# Fitting a nanobody to a Sphingomonas DUF6894 protein

How does a binder hold a surface where oily side chains lie beside acidic ones? Nonpolar groups favor burial, while carboxylates need water or a polar partner. That is the problem at this site on a DUF6894 domain-containing protein from Sphingomonas. All structures and binding outcomes here are computed, and none has been checked by experiment.

Target: MSIFYFNLSDHTVDPDDEGTELQSVAEARAQAIMFAGNYLGDNPDLLDEGATFKVQVTDADRKPLFSVVITIDEAGPI

Starting nanobody: QVQLVESGGGLVQAGGSLRLSCAASGRTDIIKAMGWFRQAPGKERESVAAISKLFGVTHYADSVKGRFTISRDNSKNTVYLQMNSLKPEDTAVYYCAATGLLYTYYEEDYDYWGQGTQVTVSS

Co-folded model of the target and the binder:
Amino acid sequence: MSIFYFNLSDHTVDPDDEGTELQSVAEARAQAIMFAGNYLGDNPDLLDEGATFKVQVTDADRKPLFSVVITIDEAGPI
Amino acid sequence: QVQLVESGGGLVQAGGSLRLSCAASGRTDIIKAMGWFRQAPGKERESVAAISKLFGVTHYADSVKGRFTISRDNSKNTVYLQMNSLKPEDTAVYYCAATGLLYTYYEEDYDYWGQGTQVTVSS
């Protein structure tokens, strides 16, 4: 069991202060993906104008482990 | 370790509204998300809505989207389900549930359950 922090990347001043106790990095990854998908569902305009949305996951020491990055890759003019 | 108490159920006419409440007590520090499930007679229990403690991220079943709203109080230990435009098919026992996972809407991930509150929608 370890504490993981799930931070919205960009310039947020409200990080994950509590953390979540999970059994593994694999579980933290699954949680990050599910959380990011639903957060975008609540805030679909976050990717407007080519913006990038990112959930950074850290260990208990706040050291980065991985990030879930979501962006819209435009196909270009038709 | 965690107790959940639902309230606000009852009888309402179709097109009406109800607001359910669920208060968590005990080891509320281990709760990271809460949700509402329902079970109609003869049917499997289904997810209705969920909300995470972190940033208030929500999920809704397609059948209730646009009609039901999950929310929480400032303490994050009480969640609400505002049910508008109620239909007879919304008749069910509604259960509050809680999990130590950051976020989920799968029933098997919820470890703590209330006893349920009956909602009956008459035509």

Numbering runs sequentially along each chain, without an antibody scheme. The target offers a helical face (Q31, M34, F35, N38, Y39, D42), strand residues (F6, L8, T20) and an acidic loop (D14, D16, E18). Each step edits the binder and is compared with the parent sequence, the best design so far.

## G100→N + L101→S

Which binds more strongly, G100→N + L101→S or the parent sequence? The parent is predicted to. In CDR3, G100 only grazes target T20, and L101 brushes target L22, E27 and Q31. The variant has no reliable pose, so we cannot tell whether losing glycine's flexibility or leucine's nonpolar bulk matters more.

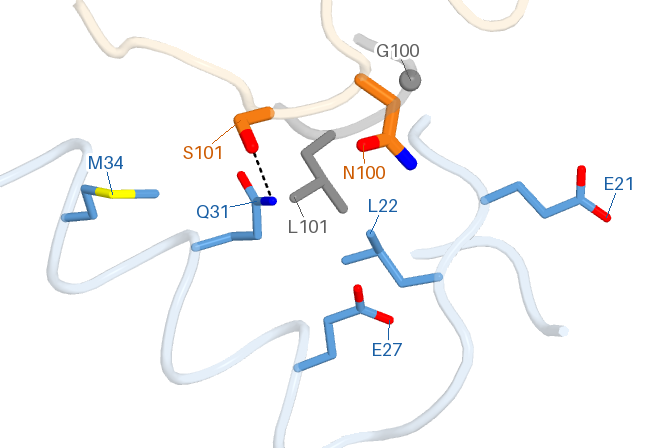
G100→N + L101→S near target L22, E27 and Q31, with old side chains gray, new ones orange and target residues blue. These views use one predicted model apiece and draw its polar contacts as dashes; only those that persist from model to model count as bonds in the text.

## F55→D

Does F55→D strengthen the binder's hold? No, predicted binding weakens. F55 in CDR2 rests against target L8 and F35, and with aspartate no dependable pose emerges. A carboxylate is probably a poor neighbor for these oily residues and the nearby acidic loop.

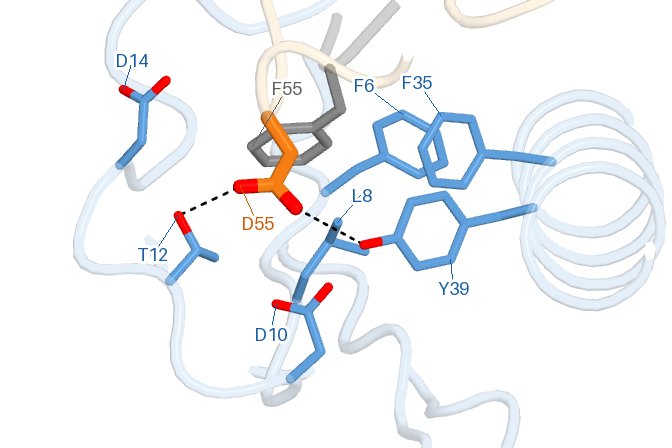
F55→D beside target L8, D14 and F35.

## H59→A

Does H59→A raise, lower or preserve binding? It lowers it in the model. H59 in CDR2 makes only glancing contact with target N38, yet the alanine variant cannot be placed with confidence. So faint a contact does not explain the loss.

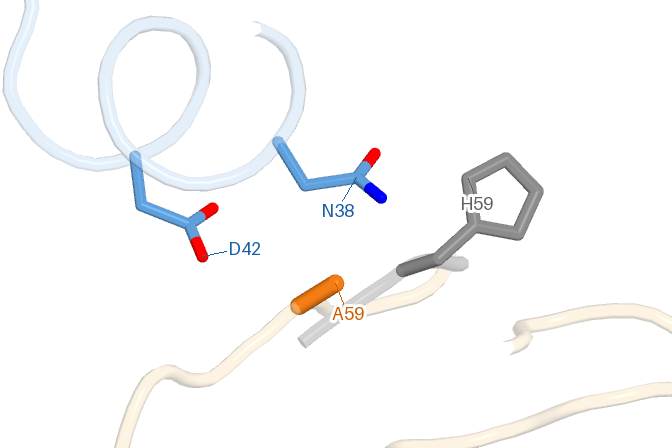
H59→A near target N38 and D42.

## F55→H

Could F55→H cost the binder some grip? No, the modelled grip tightens. Where phenylalanine met target L8 and F35, histidine lies against L8, D14, P15 and D16 and hydrogen-bonds to the F6 backbone. A polar ring seems to suit this boundary between oily strand and acidic loop.

The pose also shifts. Binder H59 now touches and hydrogen-bonds to target D42, and binder G100 makes a backbone hydrogen bond to target Q31. Binder K32 loses its bonds to target E18 and G19, and binder V57 leaves target N38. H55 joins the parent sequence.

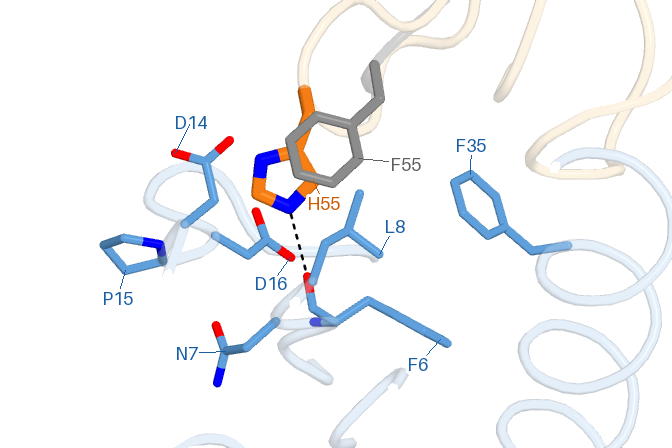
F55→H among target F6, L8, D14, P15 and D16.

## K32→Q + L54→P

Which way does K32→Q + L54→P move affinity? Steeply downward, by prediction. K32 in CDR1 leans on target T20, while L54 in CDR2 covers target F6, D16 and F35. The variant finds no convincing pose. Proline may distort the loop and strip away nonpolar contact, though the glutamine could also contribute.

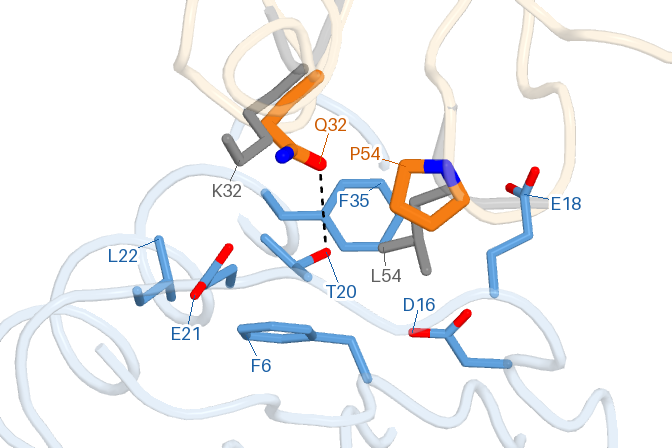
K32→Q + L54→P near target F6, D16, T20 and F35.

## L101→W + Y105→R

True or false: L101→W + Y105→R costs binding? False; the predicted gain is large. Leucine 101 meets only target M34, whereas tryptophan spreads across A30, Q31 and M34. Further along CDR3, tyrosine 105 lay against target N38 and D42, and arginine now forms a salt bridge with D42. Binder Y103 also settles against that aspartate.

A broad ring on the helix and a positive charge beside an acid are both plausible gains, but their shares cannot be separated. Both edits are carried forward.

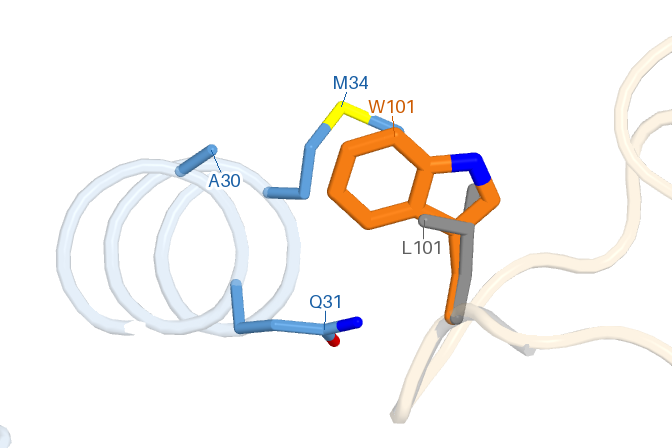
L101→W against target A30, Q31 and M34.

## L102→Y

Which binds more strongly, L102→Y or the parent sequence? The prediction favors the parent. L102 in CDR3 contacts target F6 and Q31, with a backbone hydrogen bond to Q31. Tyrosine keeps all this and reaches target T20 and F35, so the contacts alone do not explain the decline. Perhaps its hydroxyl is buried without a partner.

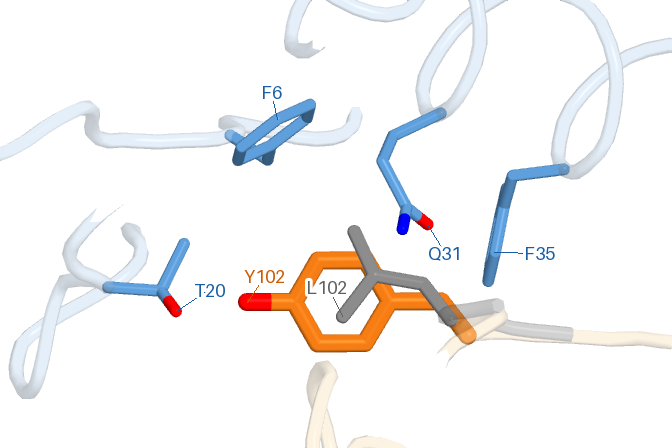
L102→Y among target F6, T20, Q31 and F35.

## K53→N + L54→K

Does K53→N + L54→K strengthen the hold? No, computed binding is much weaker. K53 in CDR2 forms a salt bridge with target E18 and a hydrogen bond to the G19 backbone, while asparagine scarcely reaches E18. The new K54 takes over those bonds and adds others to target D16 and T20, but gives up leucine's contact with F6 and F35.

Although binder H55 now touches target F35, the added polar bonds apparently cannot repay the lost nonpolar cover.

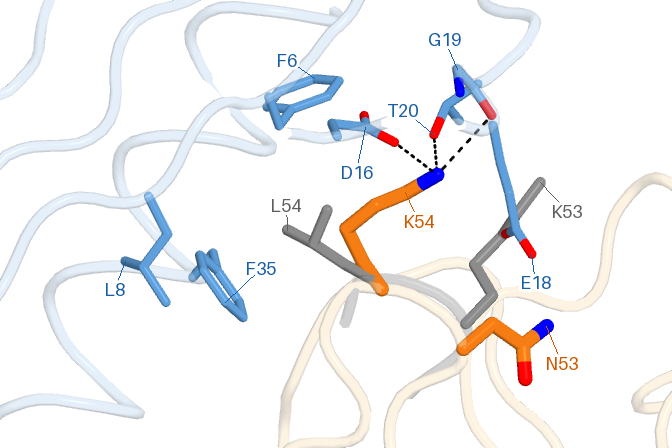
K53→N + L54→K near target F6, D16, E18, G19, T20 and F35.

## G100→E

Does G100→E raise, lower or preserve binding? Predicted binding is about preserved. Both residues hydrogen-bond to target Q31 through the backbone, which may explain why the side chain matters little. A salt bridge appears between binder K76 and target E18 without evident benefit, and the parent keeps G100.

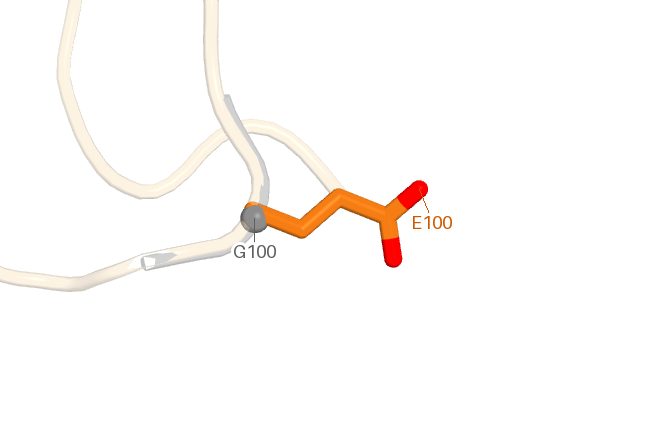
G100→E, with no target residue close enough to be drawn.

## V57→I + L102→Q

Could V57→I + L102→Q cost some grip? Yes, the modelled grip loosens. Isoleucine 57 in CDR2 meets target F35 and Y39 just as valine does. Glutamine 102 retains leucine's contacts and adds a hydrogen bond to target T20. Shedding water from an amide beside target F6 may cost more than that bond returns, though neither edit is isolated here.

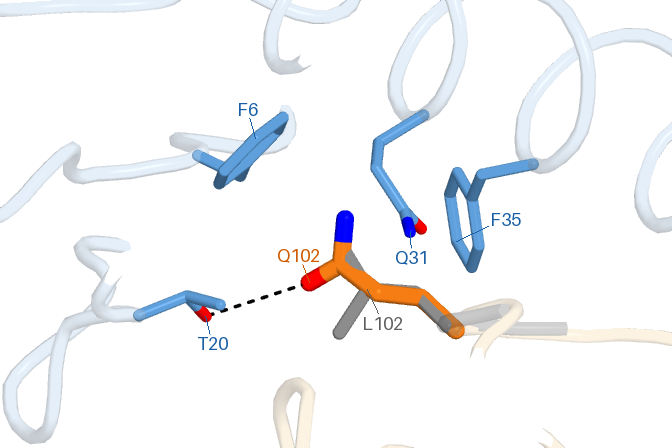
L102→Q among target F6, T20, Q31 and F35.

## S52→N + Y103→T

Which way does S52→N + Y103→T move affinity? It is expected to drop sharply. Y103 in CDR3 spans target F35, N38, Y39 and D42, hydrogen-bonding to N38 through its backbone and also to D42. Threonine retains only a hydrogen bond to N38. In CDR2, S52 has no lasting contact and asparagine merely skims target F35, so the missing ring is the likelier cause.

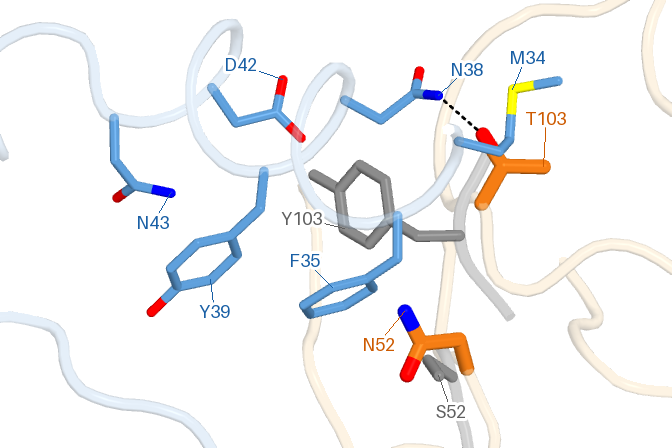
S52→N + Y103→T near target F35, N38, Y39 and D42.

## L102→N + Y103→I

True or false: L102→N + Y103→I costs binding? True, and the predicted loss is large. These neighbors connect target F6 and Q31 with the helical stretch from F35 to D42. The variant has no trustworthy pose, plausibly because a small amide and a branched aliphatic group cannot cover that span.

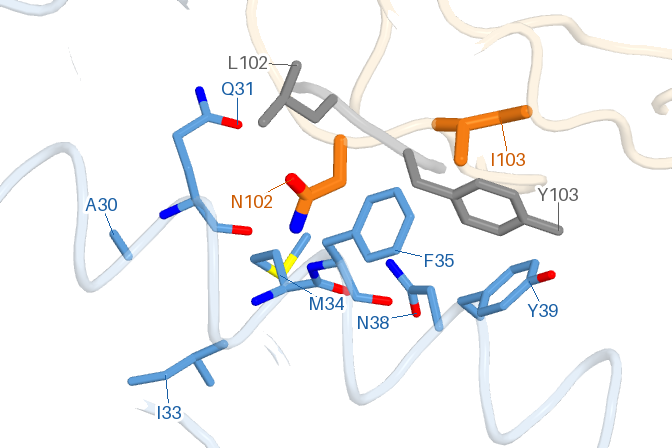
L102→N + Y103→I laid onto the parent's pose, near target Q31, M34, F35, N38 and Y39.

## K53→R + Y103→M

Which binds more strongly, K53→R + Y103→M or the parent sequence? The parent appears stronger in the model. Arginine keeps the salt bridge to target E18 but loses lysine's close packing there and its bond to G19. Methionine covers target F35, N38 and Y39 but misses D42 and tyrosine's hydrogen bonds. Either loss could matter, and a salt bridge from binder K76 to target E18 does not compensate.

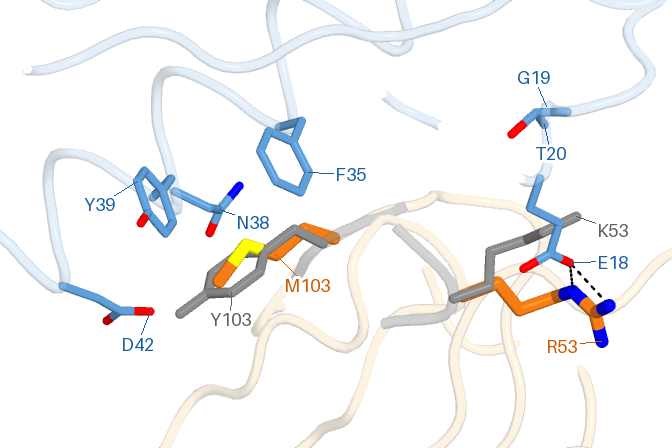
K53→R + Y103→M near target E18, G19, F35, Y39 and D42.

## Y103→L

Does Y103→L strengthen the hold? No, predicted binding falls a long way. Leucine keeps contact with target F35, N38 and Y39 and the backbone bond to N38, and binder R105 gains a hydrogen bond to that asparagine. What disappears is this position's contact with target D42. This lone edit suggests that oily bulk cannot replace tyrosine's ring and hydroxyl.

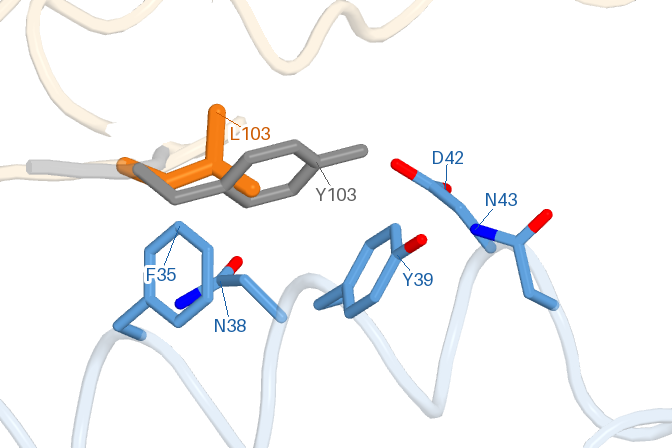
Y103→L beside target F35, N38, Y39 and D42.

## H59→D + G100→D

Does H59→D + G100→D raise, lower or preserve binding? It lowers computed binding greatly. H59 touches and hydrogen-bonds to target D42, whereas aspartate sets one negative charge against another. D100 keeps the backbone bond to target Q31. Since glutamate was tolerated at 100, repulsion at 59 is the stronger suspect.

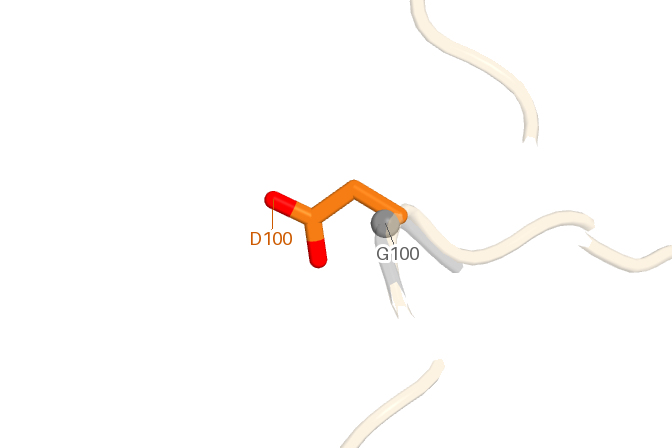
G100→D, with no target residue near enough to appear.

## K53→F + W101→L

Could K53→F + W101→L cost some grip? Yes, the predicted grip loosens. Phenylalanine hardly reaches target E18 and cannot make lysine's bonds to E18 and G19. Leucine keeps target M34 but uncovers A30 and Q31. Both losses may count, despite new bonds from binder K32 to the target E21 backbone and from binder R72 to target E18.

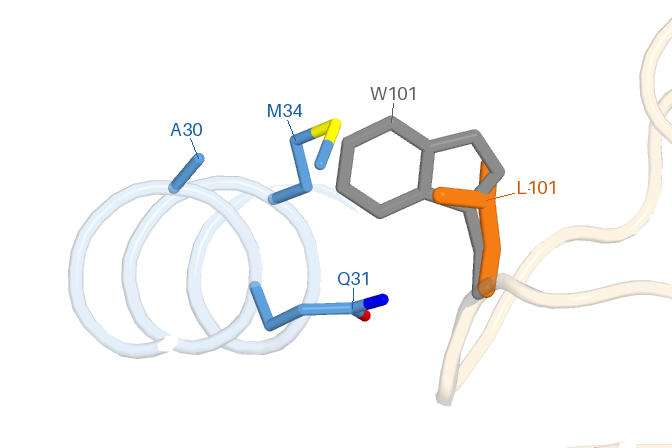
W101→L beside target A30, Q31 and M34.

## V57→I + L102→F

Which way does V57→I + L102→F move affinity? Upward, according to the prediction. I57 keeps valine's contacts with target F35 and Y39. F102 retains leucine's contacts with target F6 and Q31, including the backbone bond, and extends to T20. Binder K53 also reaches target T20, while binder L54 leaves target D16.

The same isoleucine accompanied glutamine 102 earlier, so phenylalanine accounts for the difference between those variants. With the tyrosine result, this suggests a preference for a ring without a polar tip. Isoleucine's own share remains unknown, and both edits enter the parent sequence.

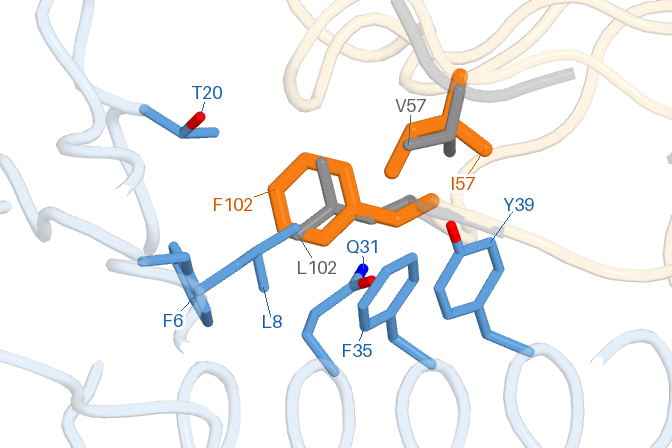
V57→I + L102→F among target F6, T20, Q31, F35 and Y39.

## K53→F + W101→L with I57 and F102

True or false: K53→F + W101→L costs this new parent some binding? True; modelled binding declines. F53 gives up lysine's hold on target E18, G19 and T20, barely skimming E18, and L101 meets only target M34. Binder F102 gains contact with target F35 but loses its backbone bond to Q31. Binder R72 again pairs with target E18, apparently too little to offset these losses.

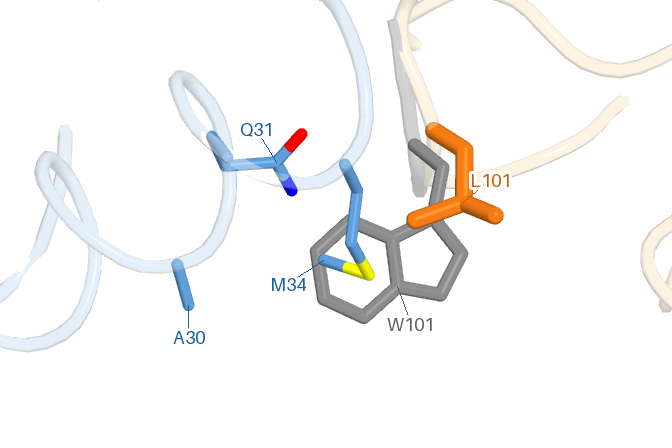
W101→L near target A30, Q31 and M34.

## F102→I + D109→P

Which binds more strongly, F102→I + D109→P or the parent sequence? The parent, by a wide predicted margin. Isoleucine keeps target F6 and Q31 but trades T20 for F35. In CDR3, proline loses D109's faint contact with target M34. Binder K53 lets go of target G19 and T20, while binder L54, K76 and Y106 gain contacts with target D16, E18 and N38, respectively. The missing ring or a proline-constrained loop could be responsible.

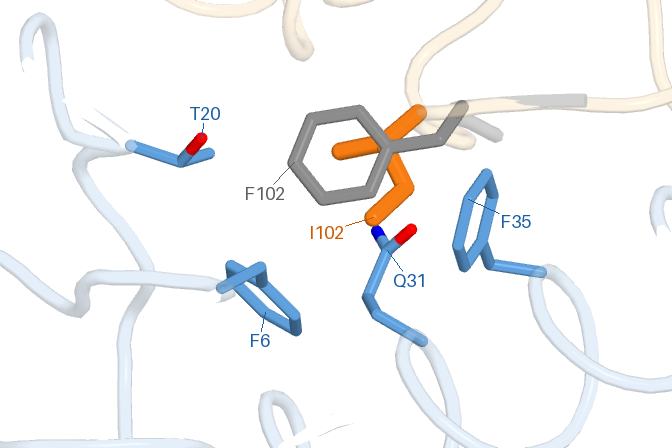
F102→I among target F6, T20, Q31 and F35.

## What the target wants

The best design carries F55→H + V57→I + L101→W + L102→F + Y105→R. It is predicted to bind far better than the starting nanobody, with a confidently modelled interface.

Final nanobody: QVQLVESGGGLVQAGGSLRLSCAASGRTDIIKAMGWFRQAPGKERESVAAISKLHGITHYADSVKGRFTISRDNSKNTVYLQMNSLKPEDTAVYYCAATGWFYTRYEEDYDYWGQGTQVTVSS

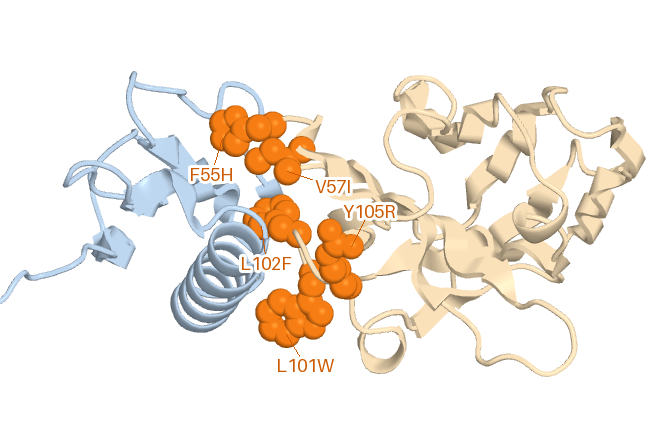
The final complex, with the target pale blue, the binder pale orange and side chains that differ from the start as orange spheres.

In CDR3, the predictions favor a run of aromatic side chains: W101 over target A30, Q31 and M34, F102 against target F6, T20 and Q31, and Y103 stretching from target F35 to D42. Binder R105 adds a positive charge beside that aspartate, while binder positions 100 and 102 hold target Q31 through their backbones.

In CDR2, they favor K53 for target E18 and G19, nonpolar L54 and I57 around target F35, and the polar ring of H55 where the target's strand meets its acidic loop. Several of these preferences rest on paired edits, so H55 and Y103 have the most direct support.

They disfavor acids at binder positions 55 and 59, polar groups at 102, nonaromatic replacements at 103, and edit pairs that remove K53 or L54. On this target, extra contacts improve predicted binding only when their chemistry suits the surface they cover.